# How a two-helix face of a minibinder meets a rhodanese domain

The target is a rhodanese domain-containing protein from the alga Emiliania huxleyi, and the binder is a 63-residue minibinder. Structures and changes in binding alike come from a prediction model; nothing here has been measured in the lab.

Target sequence: MVVASAPPPPLLPPHLEDLREELESGEAQLFDVREPGEAAMGMLRSADLVPLSALERGLQKAQIVERYPQVDPARLTYVHCAAGIRVHPATALLQQAGFERVVPLQEGYAALLQYGFEPKEEE

Starting design: QSLSRREKEELRPILERILPILLSEIEEVLRIILSGKASPADEIRRSELSDAIYAVFKAIAAL

Modelled complex:
């Protein structure tokens, strides 16, 4: 018998329950706007990396879709960073780049992990 | 249950008018926090603004 040591999922605030359901259903997509060096230390499995620095250099929706073909600029788009600060300029730049529905998250990478969002597998 | 077409047409411009106000306010509070001069009241204000901004974006997305 394998003893499962996985705790029950943490109680989620309602907005994070919505996020999880919307990501699982494909209704929403999630961008990590941290820099590549931060992402190299770990990313959420559900996130695509769209660094704020690239957005500041003028990255546009067509380039994002080319790199991530599953991305849809009309789809509900959540944005997270490390501390809930960079998401605000990133949201503005994503809207300028042609993303129609962009929602910044207060929770960063570490908080979302603690709430049970899964990391990308690293090996 | 969904809003009627008339209700959506009336609500959207209200939300779209409120959103820039909230975004301007959180930018100011974030500037204070990043300066290192934030009070505990500033952190409470940031959290309240984040919740309100989230709710407005979600409401617009539901229209």
């Amino acid at each position: 018998m394998v003893v499962a040591s996985a705790p029950p999922p943490p109680l989620l605030p309602p907005h994070l329950e919505d996020l999880r359901e919307e990501l699982e259903s494909g209704e929403a997509q999630l961008f990590d706007v941290r820099e590549p060096g931060e992402a190299a230390m770990g990313m959420l499995r559900s996130a695509d990396l769209v660094p704020l620095s690239a957005l500041e250099r003028g990255l546009q929706k067509a380039q994002i879709v080319e790199r991530y073909p599953q991305v849809d600029p009309a789809r509900l788009t959540y944005v997270h960073c490390a501390a809930g600060i960079r998401v605000h300029p990133a949201t503005a730049l994503l809207q300028q780049a042609g993303f129609e529905r962009v929602v910044p998250l207060q929770e960063g990478y570490a908080a979302l992990l603690q709430y049970g969002f899964e990391p990308k597998e690293e090996e | 249950q969904s809003l009627s077409r008339r209700e959506k047409e009336e609500l959207r411009p209200i939300l779209e008018r409120i959103l820039p106000i909230l975004l301007s306010e959180i930018e100011e509070v974030l500037r204070i926090i990043l300066s290192g001069k934030a009070s505990p009241a500033d952190e409470i204000r940031r959290s309240e603004l984040s919740d309100a901004i989230y709710a407005v974006f979600k409401a617009i997305a539901a229209l």

In its predicted pose, the starting design meets the target with two helices. On the first, Ile26 and Leu30 pack against the target's His88, and Leu34 packs against the target's Ile85. Both target residues are helical, so this part of the interface is helix against helix.

The second binder helix covers a more varied surface. Arg46 hydrogen-bonds to the target's Gln106, a loop residue that Ser50 also packs against. Tyr54 lies against target residues His15 and Val103, while Phe57 packs on Thr91, Val102, Val103 and Pro104. Lys58 forms a salt bridge with the target's Glu22 and a hydrogen bond to its Tyr78. Each variant below is compared with the running best, which at first is this starting design.

## L34E

The first variant carries L34E, on the binder's first helix, and is predicted to diminish binding. The starting design stays the running best. Leu34 packs on the target's Ile85, a greasy side chain meeting another. With Glu34, the model no longer gives a confident docked pose, so no replacement contact can be read. A likely reason is that glutamate puts a negative charge where the target offers a nonpolar partner.

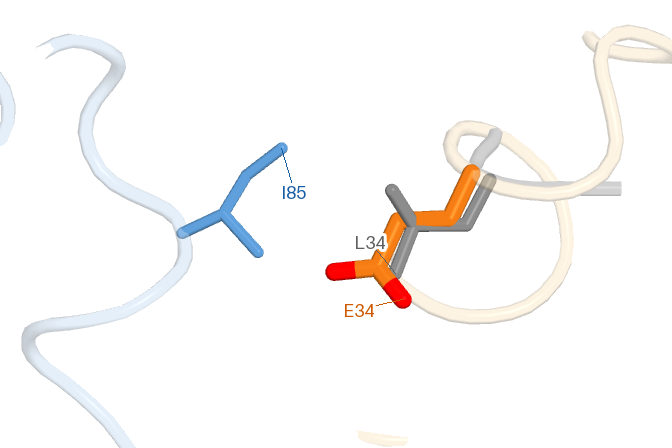
Close-up of L34E laid onto the earlier design's pose, with the old side chain in gray, the new one in orange and the target's Ile85 in blue. The close-ups each come from a single predicted structure, whose polar contacts are dashed; the description keeps to bonds found in a majority of the models.

## L34F/S47V/Y54A

L34F/S47V/Y54A combines one substitution on the first helix with two on the second. Together they are predicted to diminish binding, and the running best is unchanged. Beforehand, Leu34 packs on the target's Ile85, Ser47 only grazes Gln106, and Tyr54 packs on His15 and Val103. None of these contacts can be confirmed in the variant, whose placement is uncertain. Y54A removes an aromatic ring and may cost packing surface, but the three effects cannot be separated.

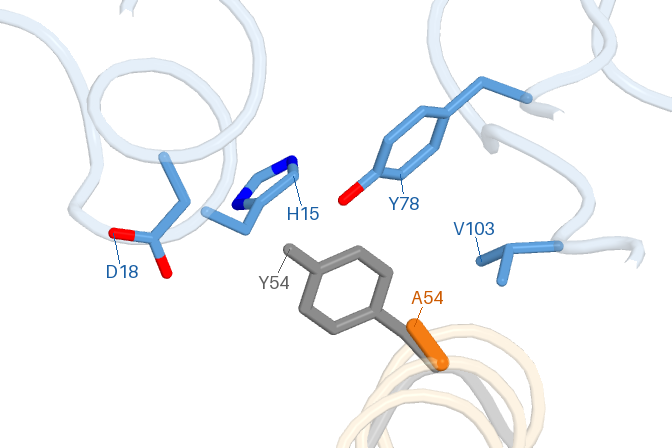
Close-up of Y54A laid onto the earlier design's pose, with the target's His15, Asp18, Tyr78 and Val103.

## I53L

I53L, in the middle of the second helix, is predicted to boost binding by a large margin. It is carried forward as the new running best. The direct contacts at this position are slight: Ile53 brushes the target's Pro104, whereas Leu53 brushes His88. Elsewhere, Tyr54 now also packs on the target's Leu105, and Lys58 gains a salt bridge with Asp18. Leucine and isoleucine are equally greasy and differ only in shape, so the benefit may come through those neighbors; the light contact at Leu53 does not account for it.

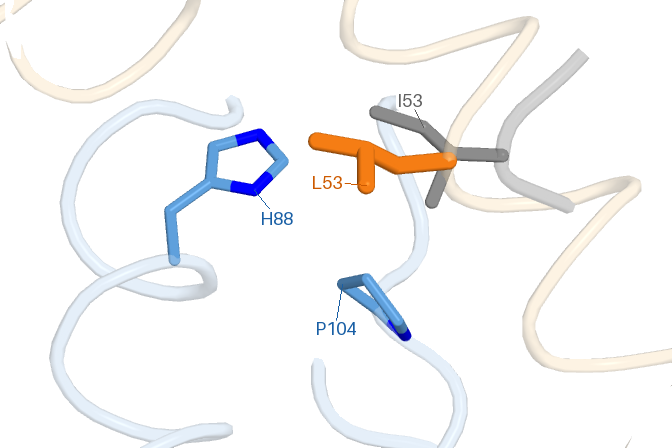
Close-up of I53L beside the target's His88 and Pro104.

## D51K/L53I/F57R

The next variant, D51K/L53I/F57R, changes three positions on the second helix, returning residue 53 to isoleucine. It is predicted to diminish binding severely, so the running best stands. There, Asp51 hydrogen-bonds to the target's Gln106, Leu53 lightly touches His88, and Phe57 packs on Thr91, Val103 and Pro104. The variant has no reliable docked arrangement in which to look for these contacts. Replacing an aromatic ring with a charged arginine in a largely nonpolar patch is a plausible contributor, though the combination does not isolate it.

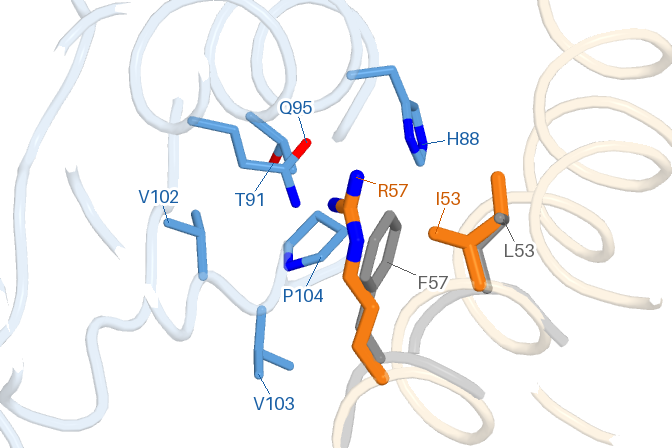
Close-up of F57R and L53I laid onto the earlier design's pose, with the target's His88, Thr91, Gln95, Val102, Val103 and Pro104.

## L30N/R46E/A61N

L30N/R46E/A61N spreads its substitutions over both helices and is predicted to diminish binding by a wide margin. The running best is kept. In it, Leu30 packs on the target's Ile85 and His88, and Arg46 hydrogen-bonds to Gln106. Ala61 packs on Arg101 and also reaches it with a backbone hydrogen bond. With all three residues changed, the model cannot dock the binder confidently. Asparagine is a polar replacement for a greasy leucine at position 30, which may hurt, but no single substitution can be blamed.

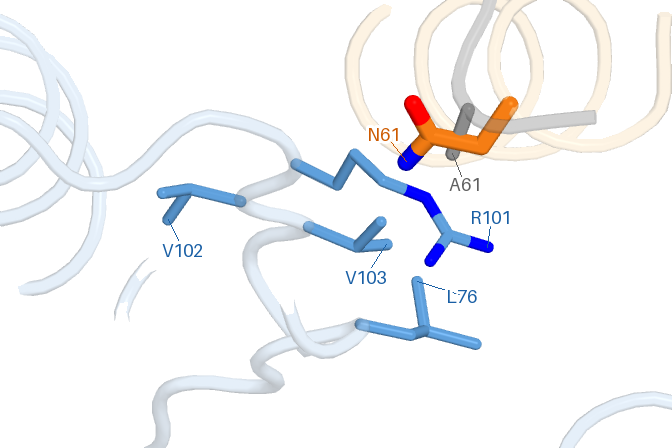
Close-up of A61N laid onto the earlier design's pose, with the target's Leu76, Arg101, Val102 and Val103.

## L19A/L23T/L30F

Here three substitutions fall along the first helix: L19A/L23T/L30F. The variant is predicted to boost binding and becomes the running best, with all three carried forward. Position 19 has no steady target contact before or after. Thr23 gains a light touch on the target's His88, where Leu23 had none. Phe30 keeps the packing on Ile85 and His88 and adds Gly84.

The second helix gives up some contacts: Ser47 loses its hydrogen bond to Gln106, Tyr54 its packing on Leu105, and Lys58 its salt bridge with Asp18, although Lys58 now packs on Val103. The larger aromatic side chain at position 30 may help by covering more of the target, but the gain belongs to the trio.

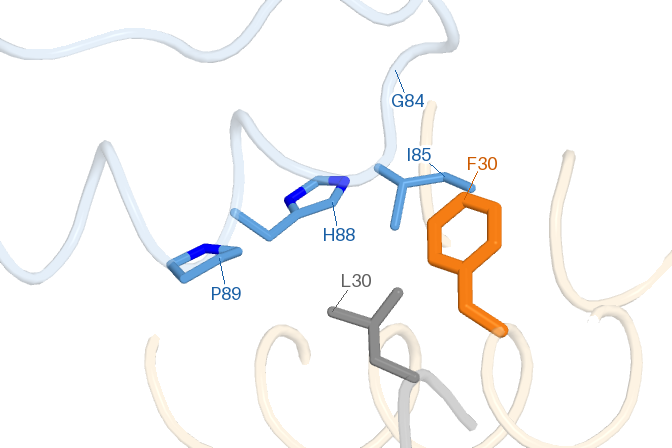
Close-up of L30F with the target's Gly84, Ile85, His88 and Pro89.

## F30R

F30R revisits the first helix and is predicted to diminish binding greatly, leaving the running best in place. Phe30 packs on the target's Gly84, Ile85 and His88; Arg30 packs on Ile85 and Pro89 instead.

Several polar contacts appear at the same time. Ser47 hydrogen-bonds to the target's Gln106, Ser50 does so to His88, and Lys58 regains its salt bridge with Asp18, while losing its packing on Val103. These additions evidently do not rescue the prediction. A charged side chain is probably a poor substitute for a nonpolar ring against this surface.

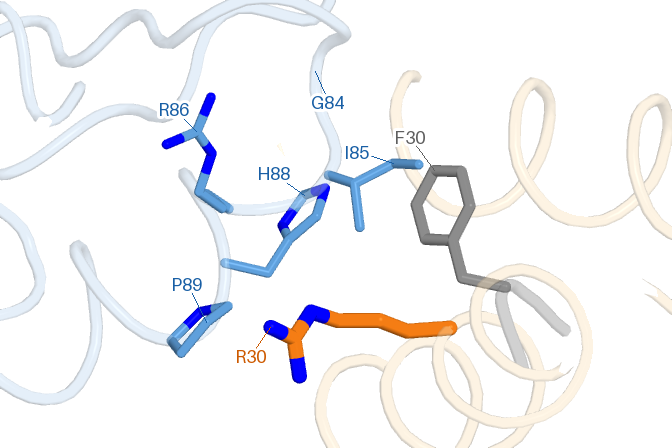
Close-up of F30R with the target's Gly84, Ile85, Arg86, His88 and Pro89.

## I26L/D51E/Y54F

I26L/D51E/Y54F makes three conservative-looking substitutions, yet it is predicted to diminish binding strongly. The running best does not change. Leu26 still packs on the target's His88, as Ile26 does, and Glu51 touches Gln106 as lightly as Asp51. Phe54 retains the packing on His15 and Val103 and extends it to Tyr78 and Leu105.

The one listed loss is Phe30's packing on His88. That seems a small price beside so large a drop, and the contacts do not explain the result or show which substitution matters.

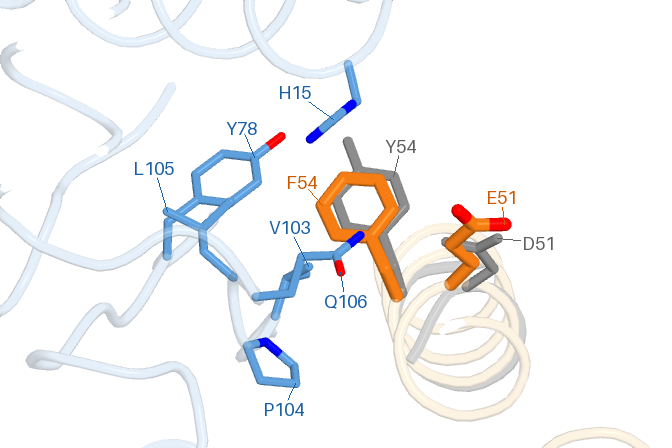
Close-up of Y54F and D51E with the target's His15, Tyr78, Val103, Pro104, Leu105 and Gln106.

## K58V

K58V, near the end of the second helix, is predicted to diminish binding greatly, and the running best remains as it was. Lys58 does several jobs: it forms a salt bridge with the target's Glu22, hydrogen-bonds to Tyr78, and packs on Tyr78 and Val103. The model has no confidence in where the Val58 variant docks. Valine has neither the charge nor the hydrogen-bonding group of lysine, so losing the polar partnership with Glu22 and Tyr78 is a reasonable explanation.

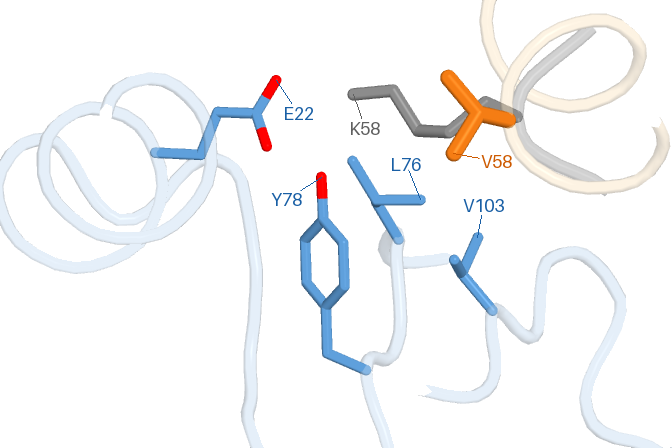
Close-up of K58V with the target's Glu22, Leu76, Tyr78 and Val103.

## E27Q

With E27Q, on the first helix, binding is predicted to stay about the same, so the running best is retained. Glu27 makes only light contact with the target's His88 and Pro89, and Gln27 does likewise. The two side chains are similar in size but differ in charge, suggesting that the negative charge itself matters little here.

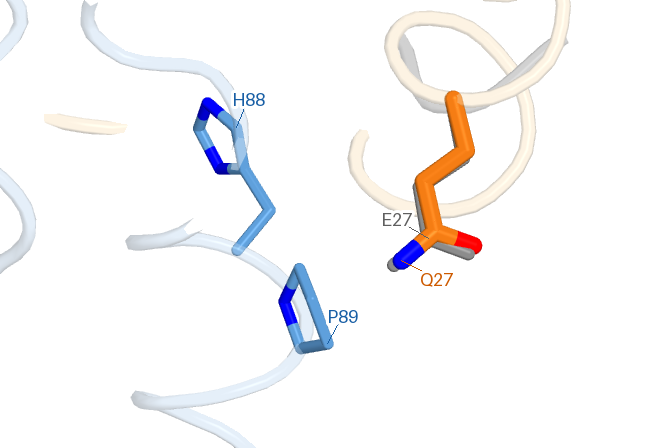
Close-up of E27Q with the target's His88 and Pro89.

## I26M

I26M replaces a branched side chain with a longer, flexible one and is predicted to diminish binding. The running best is not replaced. Both Ile26 and Met26 pack on the target's His88, so the local contact survives. Around it, Leu53 begins to pack on His88 and Lys58 gains a salt bridge with Asp18, while Arg46 loses its hydrogen bond to Gln106. This mixture of gains and losses does not clearly explain the decline.

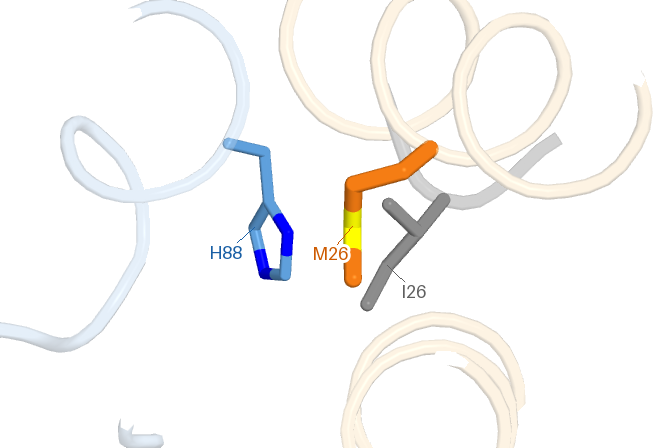
Close-up of I26M with the target's His88.

## L53K

L53K puts a charged side chain at the second-helix position where leucine was carried forward, and it is predicted to diminish binding. The running best holds. Leu53 only lightly touches the target's His88, whereas Lys53 hydrogen-bonds to that residue and packs on both His88 and Pro104. More contact therefore comes with a weaker prediction. One possibility is that the new interactions do not repay the cost of bringing a charge into this closely packed region.

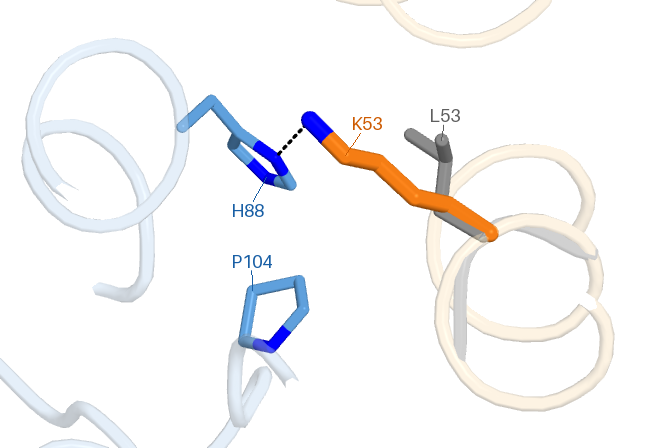
Close-up of L53K with the target's His88 and Pro104.

## F57Q

F57Q, on the second helix, is predicted to diminish binding drastically; the running best is unaffected. Phe57 packs on the target's Thr91, Val103 and Pro104, and no dependable pose shows what Gln57 would do there. Glutamine is polar and lacks the ring, making it a likely mismatch for this mostly nonpolar pocket of contacts.

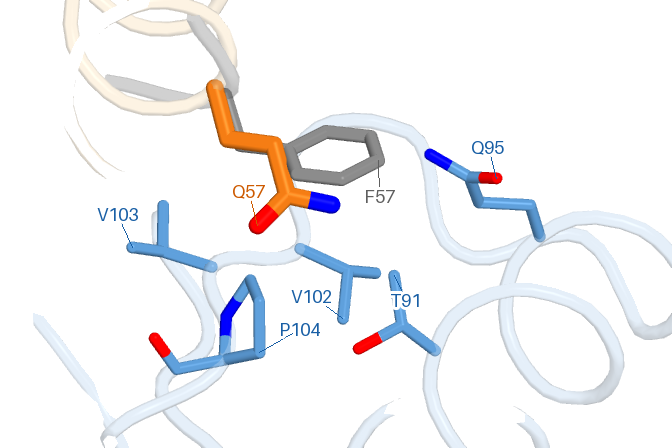
Close-up of F57Q laid onto the earlier design's pose, with the target's Thr91, Gln95, Val102, Val103 and Pro104.

## F57I

F57I keeps position 57 greasy but removes its aromatic ring. It too is predicted to diminish binding by a large amount, and the running best carries on. The packing of Phe57 on the target's Thr91, Val103 and Pro104 has no confirmed counterpart with Ile57, because the docking is again uncertain. Since isoleucine is nonpolar, greasiness alone appears insufficient; the size and flatness of the ring probably matter as well.

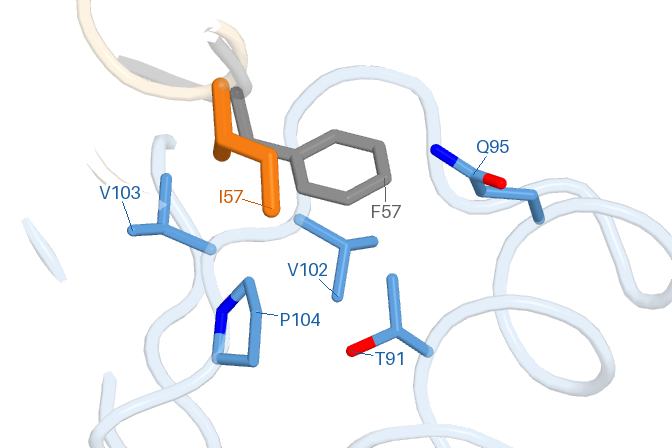
Close-up of F57I laid onto the earlier design's pose, with the target's Thr91, Gln95, Val102, Val103 and Pro104.

## I26L

I26L now appears alone, and is predicted to diminish binding greatly. The running best stays put. Leu26 packs on the target's His88 just as Ile26 does; the only listed loss is Ser50's packing on Gln106. The contacts do not account for so large an effect. The result does show that this substitution alone is enough to bring a severe predicted loss, so the earlier I26L/D51E/Y54F result cannot be pinned on Phe54 or Glu51.

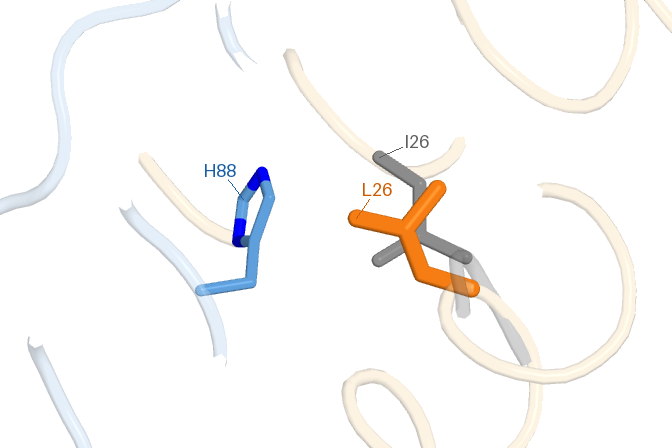
Close-up of I26L with the target's His88.

## E27M

E27M returns to the first-helix position where glutamine made little difference. It is predicted to boost binding, and Met27 is carried forward into a new running best. Glu27 merely skims the target's His88 and Pro89, but Met27 packs firmly on both and adds Ile85. Phe30 loses its packing on His88 in the exchange. The likely benefit is a longer nonpolar side chain against a nonpolar part of the target, which also fits the neutral result with Gln27: removing the charge without adding greasy contact changes little.

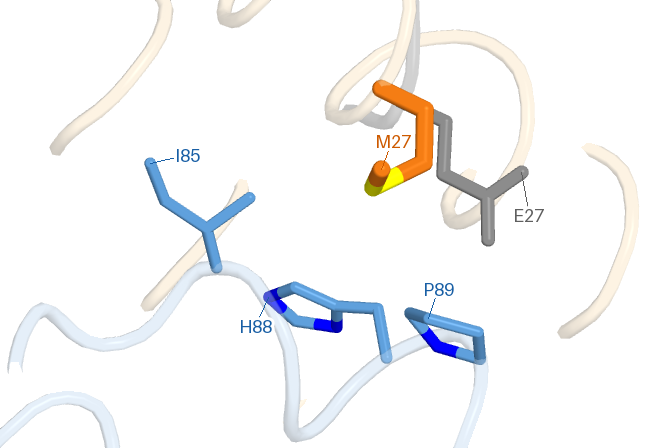
Close-up of E27M with the target's Ile85, His88 and Pro89.

## I26H

I26H brings a polar ring to the first helix and is predicted to diminish binding severely, so the running best is kept. His26 packs on the target's Ile85 as well as His88, but its neighbors rearrange. Met27 loses His88, Leu34 loses Ile85, and Arg46 trades its hydrogen bond to Gln106 for packing on Ile85. In return, Ser50 hydrogen-bonds to His88 and Leu53 packs on it. The disturbance of established neighboring contacts may outweigh what histidine adds.

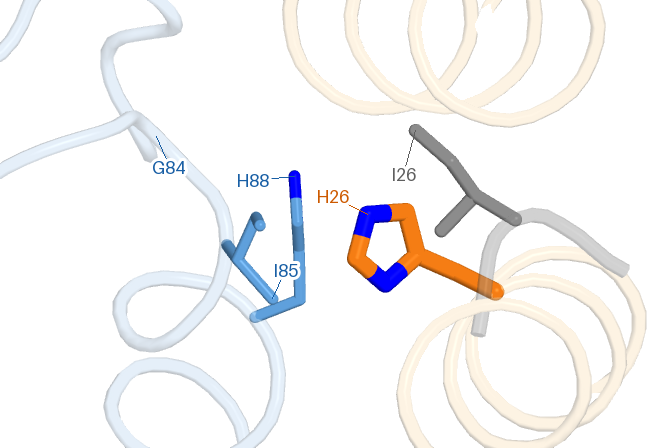
Close-up of I26H with the target's Gly84, Ile85 and His88.

## Y54L

Y54L tests a greasy, non-aromatic side chain on the second helix and is predicted to diminish binding. The running best survives unchanged. Tyr54 packs on the target's His15 and Val103; Leu54 keeps only His15. Nearby, Lys58 swaps its salt bridge with Glu22 for one with Asp18 and loses its packing on Tyr78, while Ser50 gains a hydrogen bond to Gln106. Leucine is smaller than tyrosine and has no ring, which plausibly leaves this stretch less well covered.

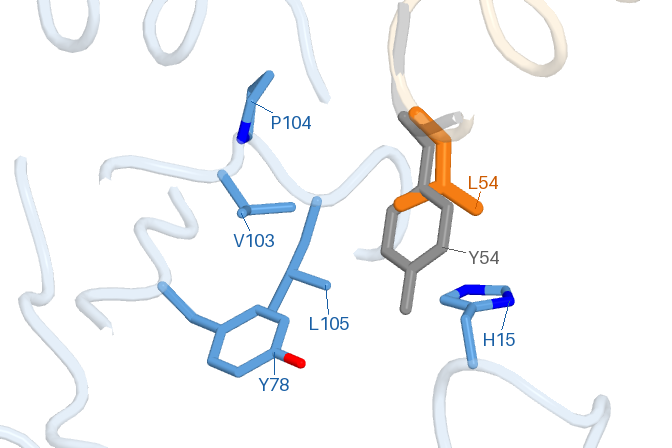
Close-up of Y54L with the target's His15, Tyr78, Val103, Pro104 and Leu105.

## S50P

S50P places a proline within the second helix and is predicted to diminish binding greatly; the running best is again retained. Ser50 packs on the target's Gln106, but the Pro50 variant has no trustworthy docked pose. Proline fits poorly inside a helix because its backbone nitrogen cannot give the usual hydrogen bond. Disruption of the helix that carries much of the interface is therefore a likely cause.

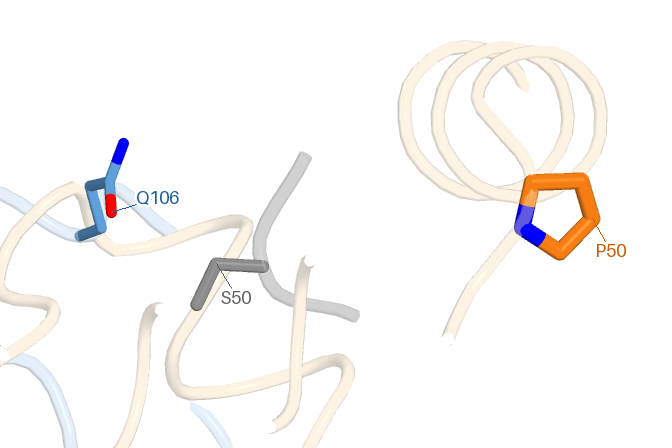
Close-up of S50P laid onto the earlier design's pose, with the target's Gln106.

## The final design

The best design overall is the E27M variant, which combines L19A, L23T, E27M, L30F and I53L. Its predicted binding is far better than that of the starting design, and its predicted interface is confident.

Final design: QSLSRREKEELRPILERIAPILTSEIMEVFRIILSGKASPADEIRRSELSDALYAVFKAIAAL

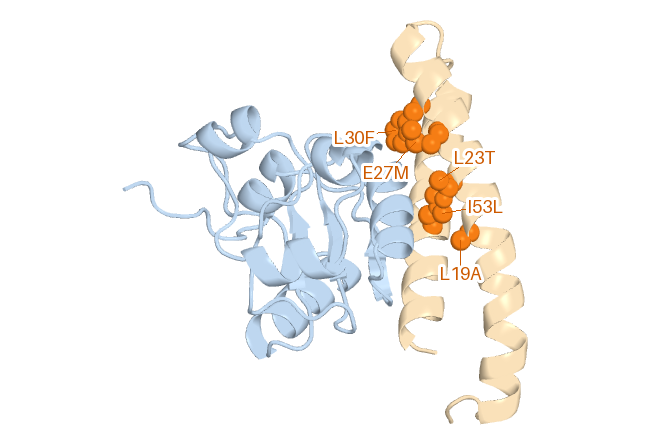
The whole final complex, with the target in pale blue, the binder in pale orange, and the side chains that differ from the start shown as orange spheres.

## What this target wants from a binder

The predictions favor a nonpolar first helix against the target's Gly84, Ile85, His88 and Pro89. Methionine suits position 27, while phenylalanine at 30 is favored over arginine; its advantage over leucine was seen only alongside two other substitutions. Leucine at 34 is preferable to glutamate. Isoleucine at 26 is best kept: leucine, methionine and histidine all fare worse, for reasons the contacts do not settle.

On the second helix, the predictions favor phenylalanine at 57 against Thr91, Val103 and Pro104, since arginine, glutamine and isoleucine all accompany large losses, the arginine in a combination. Tyrosine at 54 outperforms leucine, but phenylalanine there remains untested on its own. Lysine at 58 suits Glu22 and Tyr78, and valine does not replace it. Leucine at 53 is favored over isoleucine and lysine, despite its light contact.

Arg46 and Ser50 both meet Gln106, and Ala61 meets Arg101 partly through its backbone. Of these, only position 50 was tested alone, where proline is to be avoided. The broader lesson is to match greasy surface with well-fitted greasy side chains, keep the lysine where it has polar partners, and not assume that extra contacts mean stronger predicted binding.